An exposed phenylalanine marked one side of a helical site on the target, a DUF1476 family protein from Rhodospirillales. The binder was a nanobody, numbered here sequentially along its chain. All structures were computed, as was every verdict on whether an edit helped, hurt or left binding alone; nothing was measured.

Target sequence: MTGNDNAFDDRKKSQEAKYKMDEERQFKLRARRNKLLGLWAAAQMGLSDAEAAEFAKEAVMIGLEAPNDEQFILRLCKRAGEIDESRLVEELSRAEEQAEKQIAAEFPTALDTDHEQVGG

Starting nanobody: EVQLVESGGGLVQPGGSLTLSCAASGFTFSWSLMAWYRQAPGKKRELVAGVLSSGRTSYMDSVKGRFTISRDNAKNSVYLQMNSLRAEDTAVYYCAAFEWLSAGAIKIYWGQGTLVTVSS

Modelled complex:
Amino acid sequence: MTGNDNAFDDRKKSQEAKYKMDEERQFKLRARRNKLLGLWAAAQMGLSDAEAAEFAKEAVMIGLEAPNDEQFILRLCKRAGEIDESRLVEELSRAEEQAEKQIAAEFPTALDTDHEQVGG
Amino acid sequence: EVQLVESGGGLVQPGGSLTLSCAASGFTFSWSLMAWYRQAPGKKRELVAGVLSSGRTSYMDSVKGRFTISRDNAKNSVYLQMNSLRAEDTAVYYCAAFEWLSAGAIKIYWGQGTLVTVSS
């Protein structure tokens, strides 16, 4: 819970360009986080590899639709069945940390001026 | 090379309808999650609707009951039927594809967008 931000506007150089890059990065991070949470949930449900891949895709789509993380968790919980909400909330934080690590490792030269969209 | 080509945007009166189309090529369309996003001036890009390879759909709350996403795997196309349009639906609409890769990676592709203007 980090209620913060917007204290130092004077340090921003090109807010439009930074905004586009931040938006793209946040989008990739959320998609990756939700995929990881979906895979974790599928493992708890004992799904096969193929079933887990499909469930992870569903988790990504649920996260894209949901207006916030609370609604994401609630909707995913309905699909998971056996996993209660509190476990999903705990794993969301871990999935977010892992997603940040994975994205950082995949784009170690993100300061390169190739502003292409590449997730993976 | 991946291509997503949107069409069908235009000027329409409140209460009217439009159908957006997106023709896709260069990736395995039948396995992808397809989505429509929109971006109004000064706002963040937001999901409008998504459809999984299985045909399962999701919608943002504000468009439920008014918009319908569909896909035609034989034509590698995704559609957005927009009914009961409102001024707040004015935006550039983007087709997006989420390609699942091995090793857990997701590639995300964007079209160039089609403008929808809802105005009296």

At the start, binder Tyr37, Phe98, Ile108 and Trp110 surrounded that phenylalanine, target Phe27. CDR2 lay over target Glu58 and Met61, while CDR3 reached Lys35, Lys57 and Val60. Each trial edited the parent, meaning the best binder so far, and edits were carried forward only when the variant improved on it.

Trial 1 put glycine in place of Ala103, and predicted binding was preserved. This CDR3 alanine had no steady partner, and glycine only grazed target Glu106. Binder Ala105 lost a backbone hydrogen bond to target Lys35 at no evident cost.

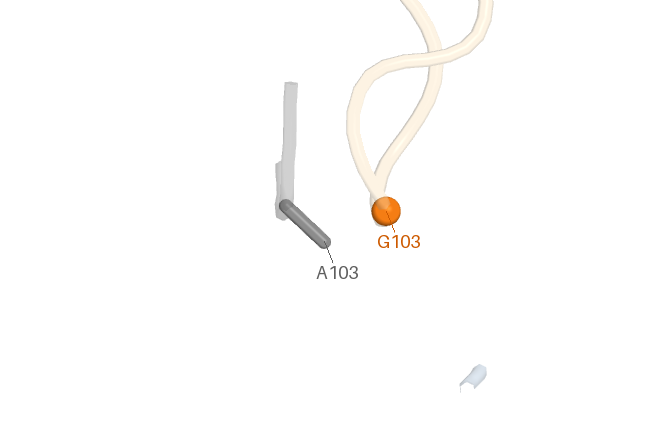
Glycine (orange) in place of Ala103 (gray), with no target residue (blue in close-ups) near enough to draw. These views use one predicted model apiece and draw its polar contacts as dashes; a bond that most other predictions lack is treated as absent in the text.

Trial 2, with phenylalanine in place of Trp100, far outperformed the parent in predicted binding and became the new parent. Both rings at this CDR3 position rested against target Lys35, Lys57 and Val60. The smaller ring may have fitted better between the valine and the lysines' hydrocarbon stems.

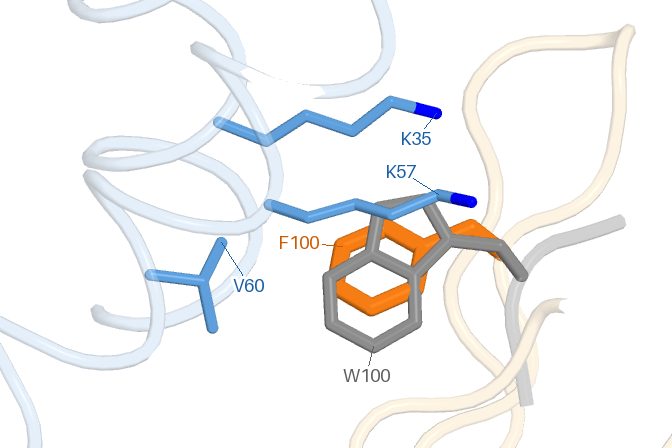
Phenylalanine in place of Trp100, with target Lys35, Lys57 and Val60.

In trial 3, glycine in place of Ala103 left the binder about as potent as its new parent in the predictions. Neither residue held a steady target contact, and losing the backbone hydrogen bond from binder Leu101 to target Lys35 made little apparent difference.

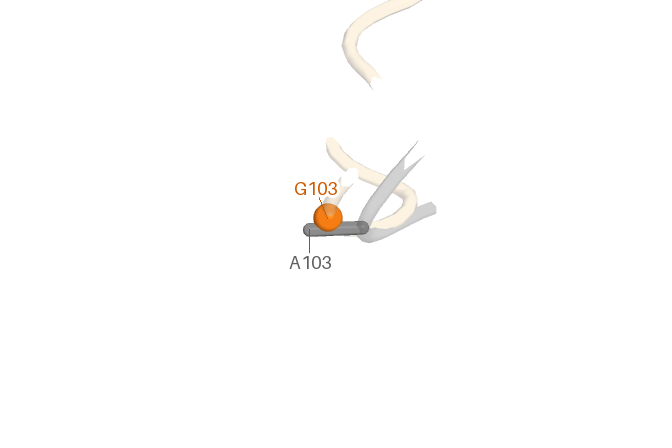
Glycine in place of Ala103, with no target residue near enough to draw.

Trial 4 combined threonine in place of Ser53 with valine in place of Ile106, and the consequence was much weaker predicted binding. Position 53 in CDR2 stayed marginal, and valine in CDR3 still met target Ala31 and Lys35. Binder Trp31 lost its backbone hydrogen bond to target Lys57, and binder Arg56 its packing against target Glu58. The trial could not apportion the blame.

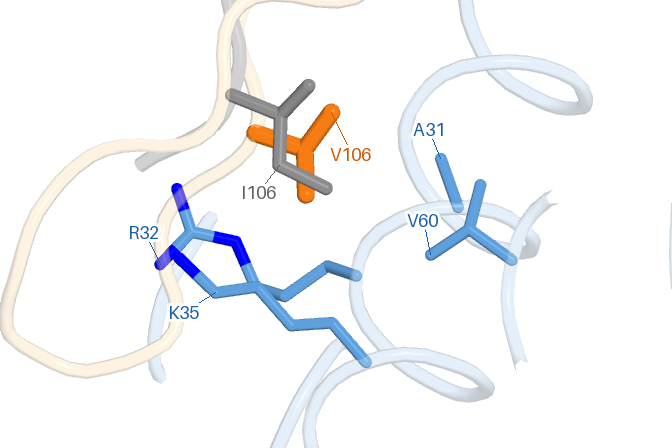
Valine in place of Ile106, with target Ala31, Arg32, Lys35 and Val60.

With isoleucine in place of Phe98, trial 5 was predicted to underperform the parent. The CDR3 ring had spanned target Phe27 and Leu64, whereas isoleucine hardly reached Leu64. Binder Tyr37 also came off Phe27, and the links from binder Trp31 to target Lys57 and binder Lys44 to target Glu23 disappeared. The shorter side chain probably left the aromatic cluster underfilled.

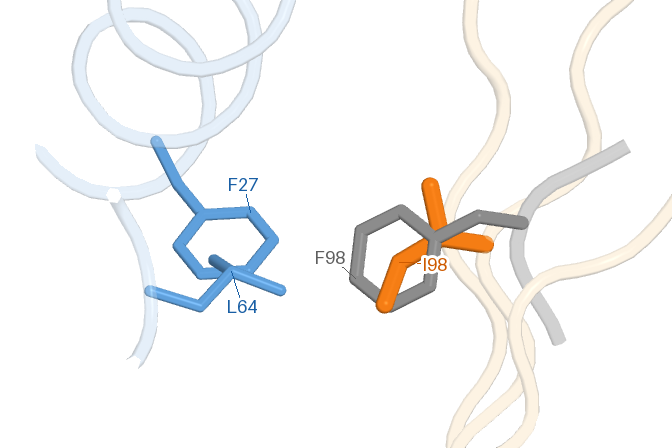
Isoleucine in place of Phe98, with target Phe27 and Leu64.

In trial 6, asparagine in place of Ser53 and phenylalanine in place of Ile106 made for a far less potent binder by prediction. Serine had skimmed target Glu54 and Lys57, and isoleucine had sat against Ala31 and Lys35. The variant could not be placed reliably on the target, so crowding by the ring was only a guess.

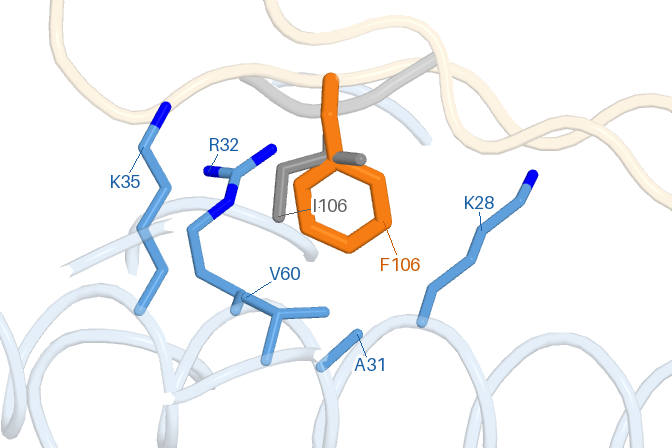
Phenylalanine in place of Ile106, with target Lys28, Ala31, Arg32, Lys35 and Val60.

Trial 7 put isoleucine in place of Thr57, leaving computed binding about the same. Both CDR2 residues merely brushed target Met61. The salt bridge from binder Lys44 to target Glu23 vanished without a clear penalty, suggesting that it mattered little.

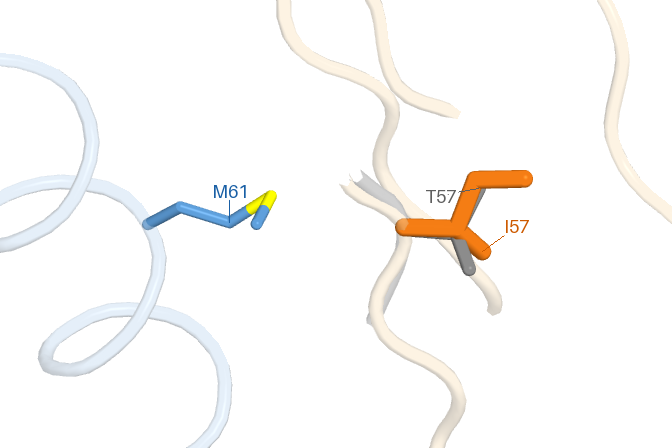
Isoleucine in place of Thr57, beside target Met61.

Trial 8, with glycine in place of Ser53 and tryptophan in place of Arg56, fell below the parent in predicted binding. Tryptophan covered target Glu58, Met61 and Ile62 and removed a positive charge near Arg79, but gave up the arginine's salt bridge to Glu58. Glycine made no steady contact. Either the lost charge pair or a looser CDR2 could have been responsible.

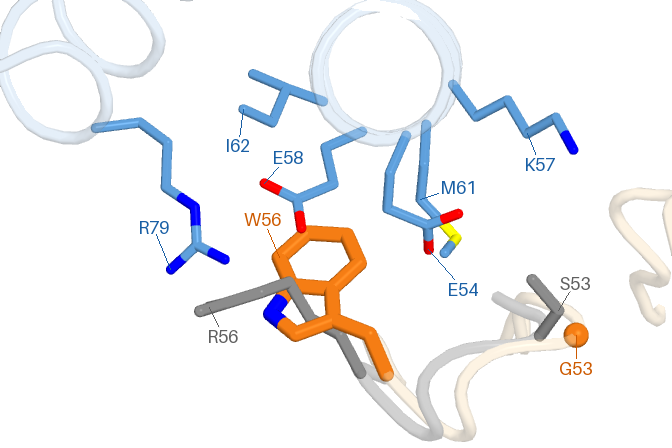
Tryptophan in place of Arg56 and glycine in place of Ser53, with target residues including Glu58, Met61, Ile62 and Arg79.

In trial 9, asparagine in place of Ser54 and methionine in place of Phe98 lowered the binder's expected potency. Position 54 in CDR2 remained at the fringe of target Glu54. Methionine lay against target Val60 and Leu64 but not Phe27, which again suggested a need for the ring, although the two edits were not separated.

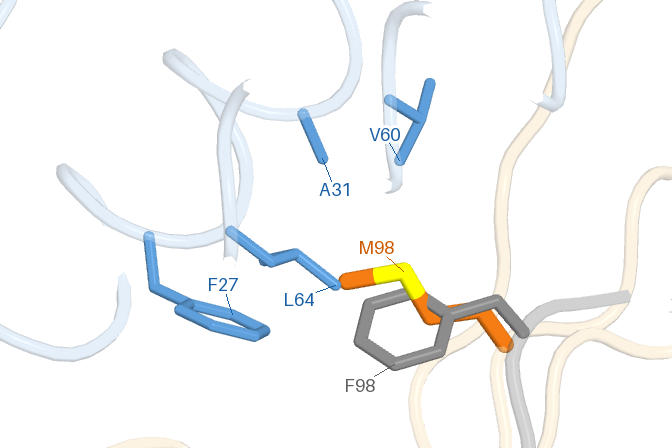
Methionine in place of Phe98, with target Phe27, Ala31, Val60 and Leu64.

Trial 10 paired phenylalanine in place of Ser54 with arginine in place of Ser58, and modelled binding weakened sharply. Phenylalanine leaned on target Glu54, which serine had scarcely touched. Arginine exchanged a hydrogen bond to target Glu65 for a salt bridge but approached target Arg79, and binder Arg56 lost its packing on target Met61. Repulsion or crowding may have outweighed the added contacts.

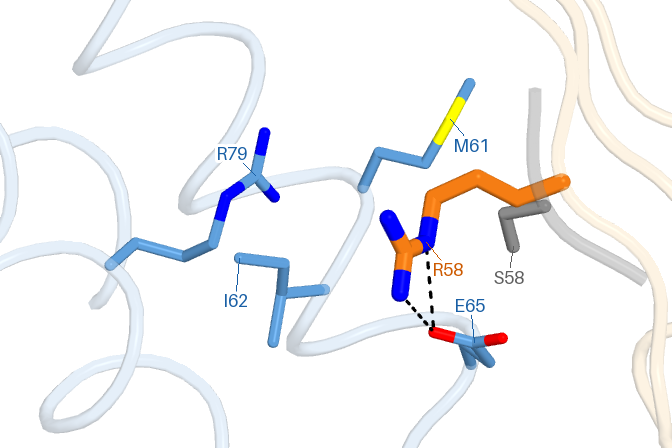
Arginine in place of Ser58, with target Met61, Ile62, Glu65 and Arg79.

With leucine in place of Phe98 and aspartate in place of Ala105, trial 11 trailed the parent in predicted binding. Leucine only grazed target Phe27, Val60 and Leu64, and binder Trp110 lost its hold on Phe27. The CDR3 aspartate gained a salt bridge to target Arg32 but sat near the like charge of Glu106. A loosened aromatic cluster was a plausible cause, though not an isolated one.

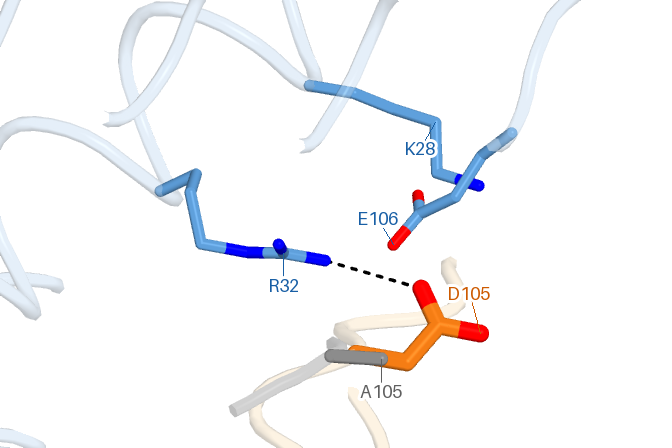
Aspartate in place of Ala105, with target Lys28, Arg32 and Glu106.

In trial 12, valine in place of Ile106 alone rendered the binder less potent in the predictions. Valine kept the same target partners, Ala31 and Lys35, and binder Phe98 even gained contact with Ala31. The contacts did not readily explain the drop, but a side chain one carbon smaller may have filled the space less well.

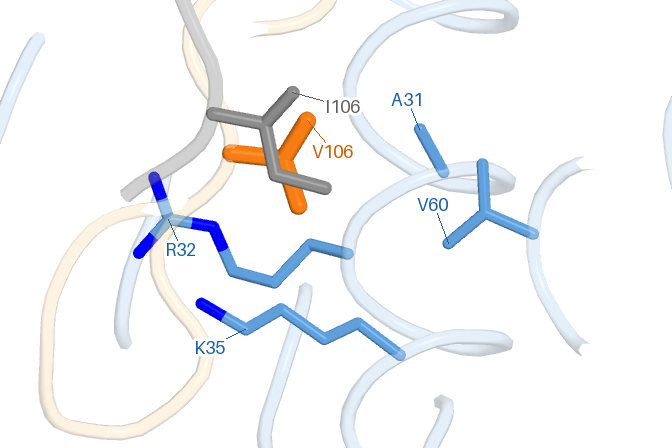
Valine in place of Ile106, with target Ala31, Arg32, Lys35 and Val60.

Trial 13 put threonine in place of Ser54 and tyrosine in place of Phe100, and predicted binding fell steeply. No dependable model of the complex emerged. Serine had been peripheral, whereas phenylalanine had nestled against target Lys35, Lys57 and Val60, making tyrosine's added hydroxyl the likelier suspect.

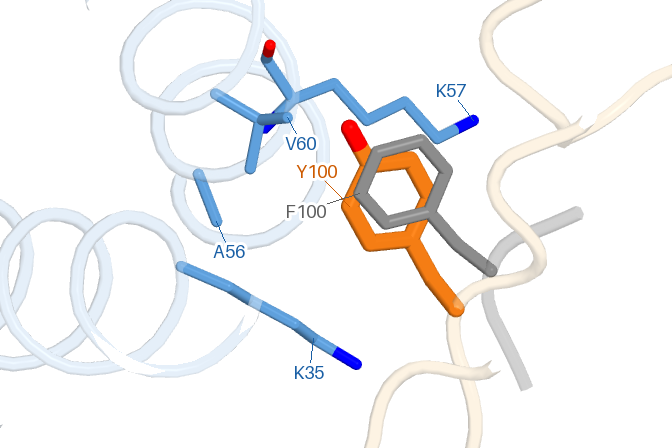
Tyrosine in place of Phe100, with target Lys35, Ala56, Lys57 and Val60.

Trial 14, with leucine in place of Thr57, roughly matched the parent in computed binding. Like threonine and isoleucine, leucine made only glancing contact with target Met61, so extra hydrophobic bulk here seemed to have little to rest against.

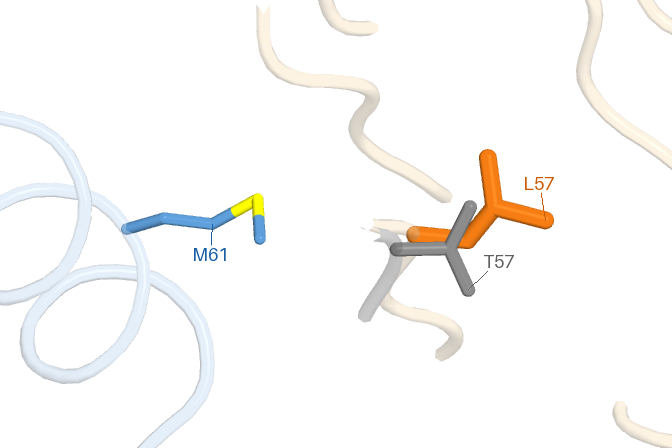
Leucine in place of Thr57, beside target Met61.

In trial 15, aspartate in place of Trp31 and valine in place of Ile106 raised the binder's predicted potency, and both passed into the new parent. In CDR1, aspartate replaced a backbone hydrogen bond to target Lys57 with a salt bridge, despite the nearby negative charge of target Glu54. Valine kept target Lys35 but lost Ala31. Since valine alone had hurt the same parent, the gain most likely came from aspartate.

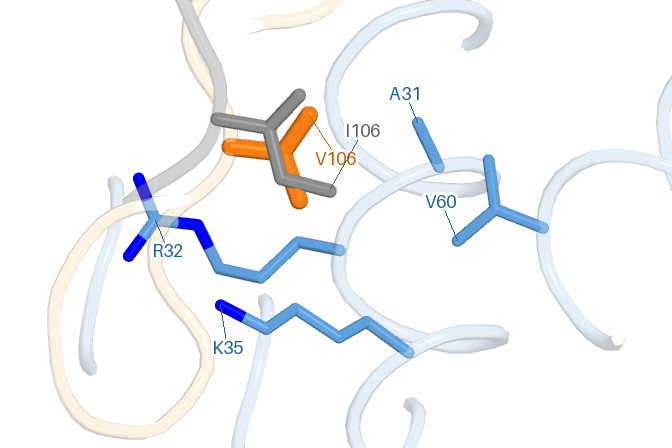
Valine in place of Ile106, with target Ala31, Arg32, Lys35 and Val60.

Trial 16 put valine in place of Phe100, and the consequence was far weaker predicted binding. Valine still met target Lys35 and Lys57 but no longer reached Val60. Binder Asp31 lost its salt bridge, and binder Ala105 its backbone hydrogen bond to Lys35. A new backbone bond from binder Gly104 to target Arg32 evidently could not make up for the ring.

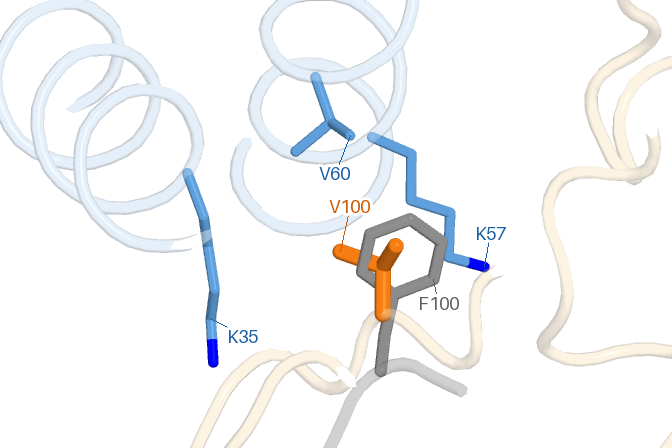
Valine in place of Phe100, with target Lys35, Lys57 and Val60.

With glycine in place of Ala103 and isoleucine in place of Val106, trial 17 outperformed the parent in predicted binding and succeeded it. Isoleucine regained target Ala31 while keeping Lys35, and position 103 bonded to Lys35 through its backbone both before and after. The earlier single edits, with glycine neutral and valine harmful, pointed to isoleucine as the source of the gain.

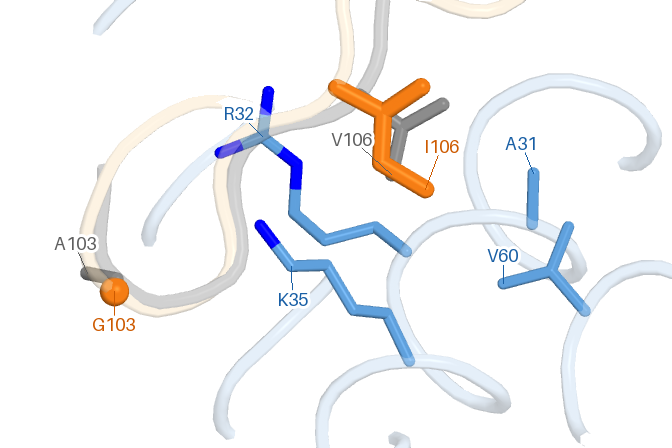
Isoleucine in place of Val106 and glycine in place of Ala103, with target Ala31, Arg32, Lys35 and Val60.

In trial 18, threonine in place of Ser53 left expected potency about equal to the parent's. Serine had lightly touched target Glu54 and Lys57, and threonine held no steady contact. On this parent, at least, the position appeared to contribute little.

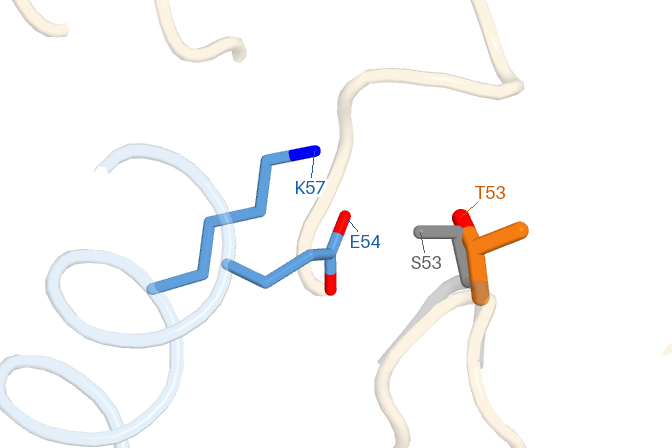
Threonine in place of Ser53, with target Glu54 and Lys57.

Trial 19 combined tyrosine in place of Phe100 with glutamine in place of Gly104, and modelled binding was greatly weakened. Tyrosine kept the ring's partners and hydrogen-bonded to the backbone of target Lys57, while glutamine rested on target Leu36 and bonded to Gln102. These added contacts did not explain the loss. Burying a hydroxyl or sacrificing glycine's flexibility may have cost more than the new bonds returned.

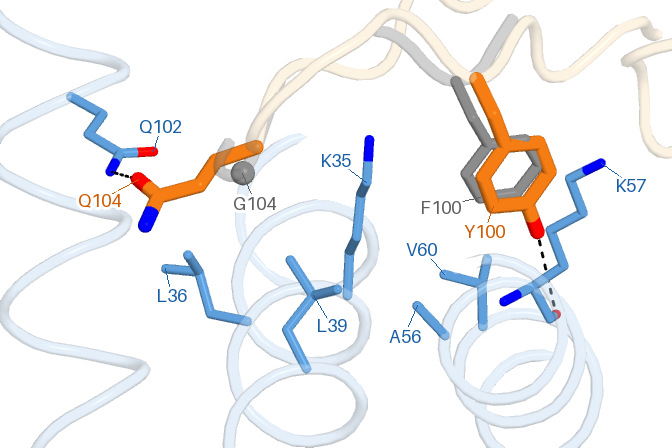
Tyrosine in place of Phe100 and glutamine in place of Gly104, with target residues including Lys35, Leu36, Lys57, Val60 and Gln102.

The best design overall came from trial 17 and was predicted to bind far better than the start, with a confidently modelled interface. It carried aspartate in place of Trp31, phenylalanine in place of Trp100 and glycine in place of Ala103.

Final nanobody: EVQLVESGGGLVQPGGSLTLSCAASGFTFSDSLMAWYRQAPGKKRELVAGVLSSGRTSYMDSVKGRFTISRDNAKNSVYLQMNSLRAEDTAVYYCAAFEFLSGGAIKIYWGQGTLVTVSS

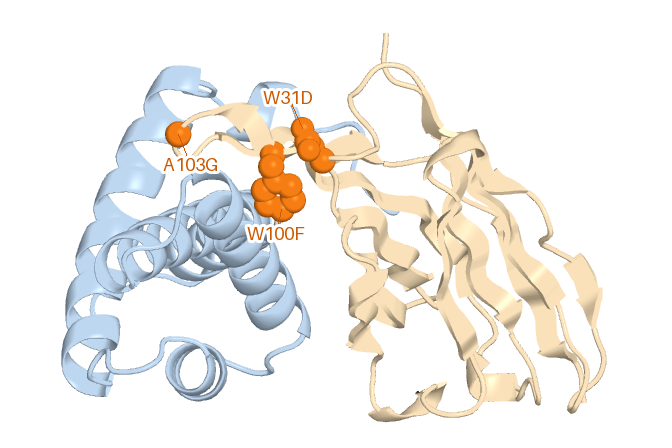
The whole final complex, with the target pale blue, the binder pale orange and side chains that differ from the start as orange spheres.

Against this target, the predictions favored closely fitted hydrophobic side chains in CDR3. Binder position 100 did best with phenylalanine against target Lys35, Lys57 and Val60; tryptophan, valine and both tyrosine-bearing variants fared far worse. Binder Phe98 completed the cluster of Tyr37, Ile108 and Trp110 around target Phe27, and every variant without that ring lost ground. At binder position 106, isoleucine was preferred to valine against target Ala31 and Lys35.

Around that core, the predictions favored an acidic side chain at binder position 31, facing target Lys57. They also favored keeping binder Arg56 paired with target Glu58 and the small binder Ser58 beside target Met61, though that evidence came from paired edits. With the same caveat, the changes to avoid included an aromatic ring at binder position 56 or 106 and an extra positive charge near target Arg79. The single edits tried at binder positions 53, 57 and 103 were tolerated but brought no predicted gain.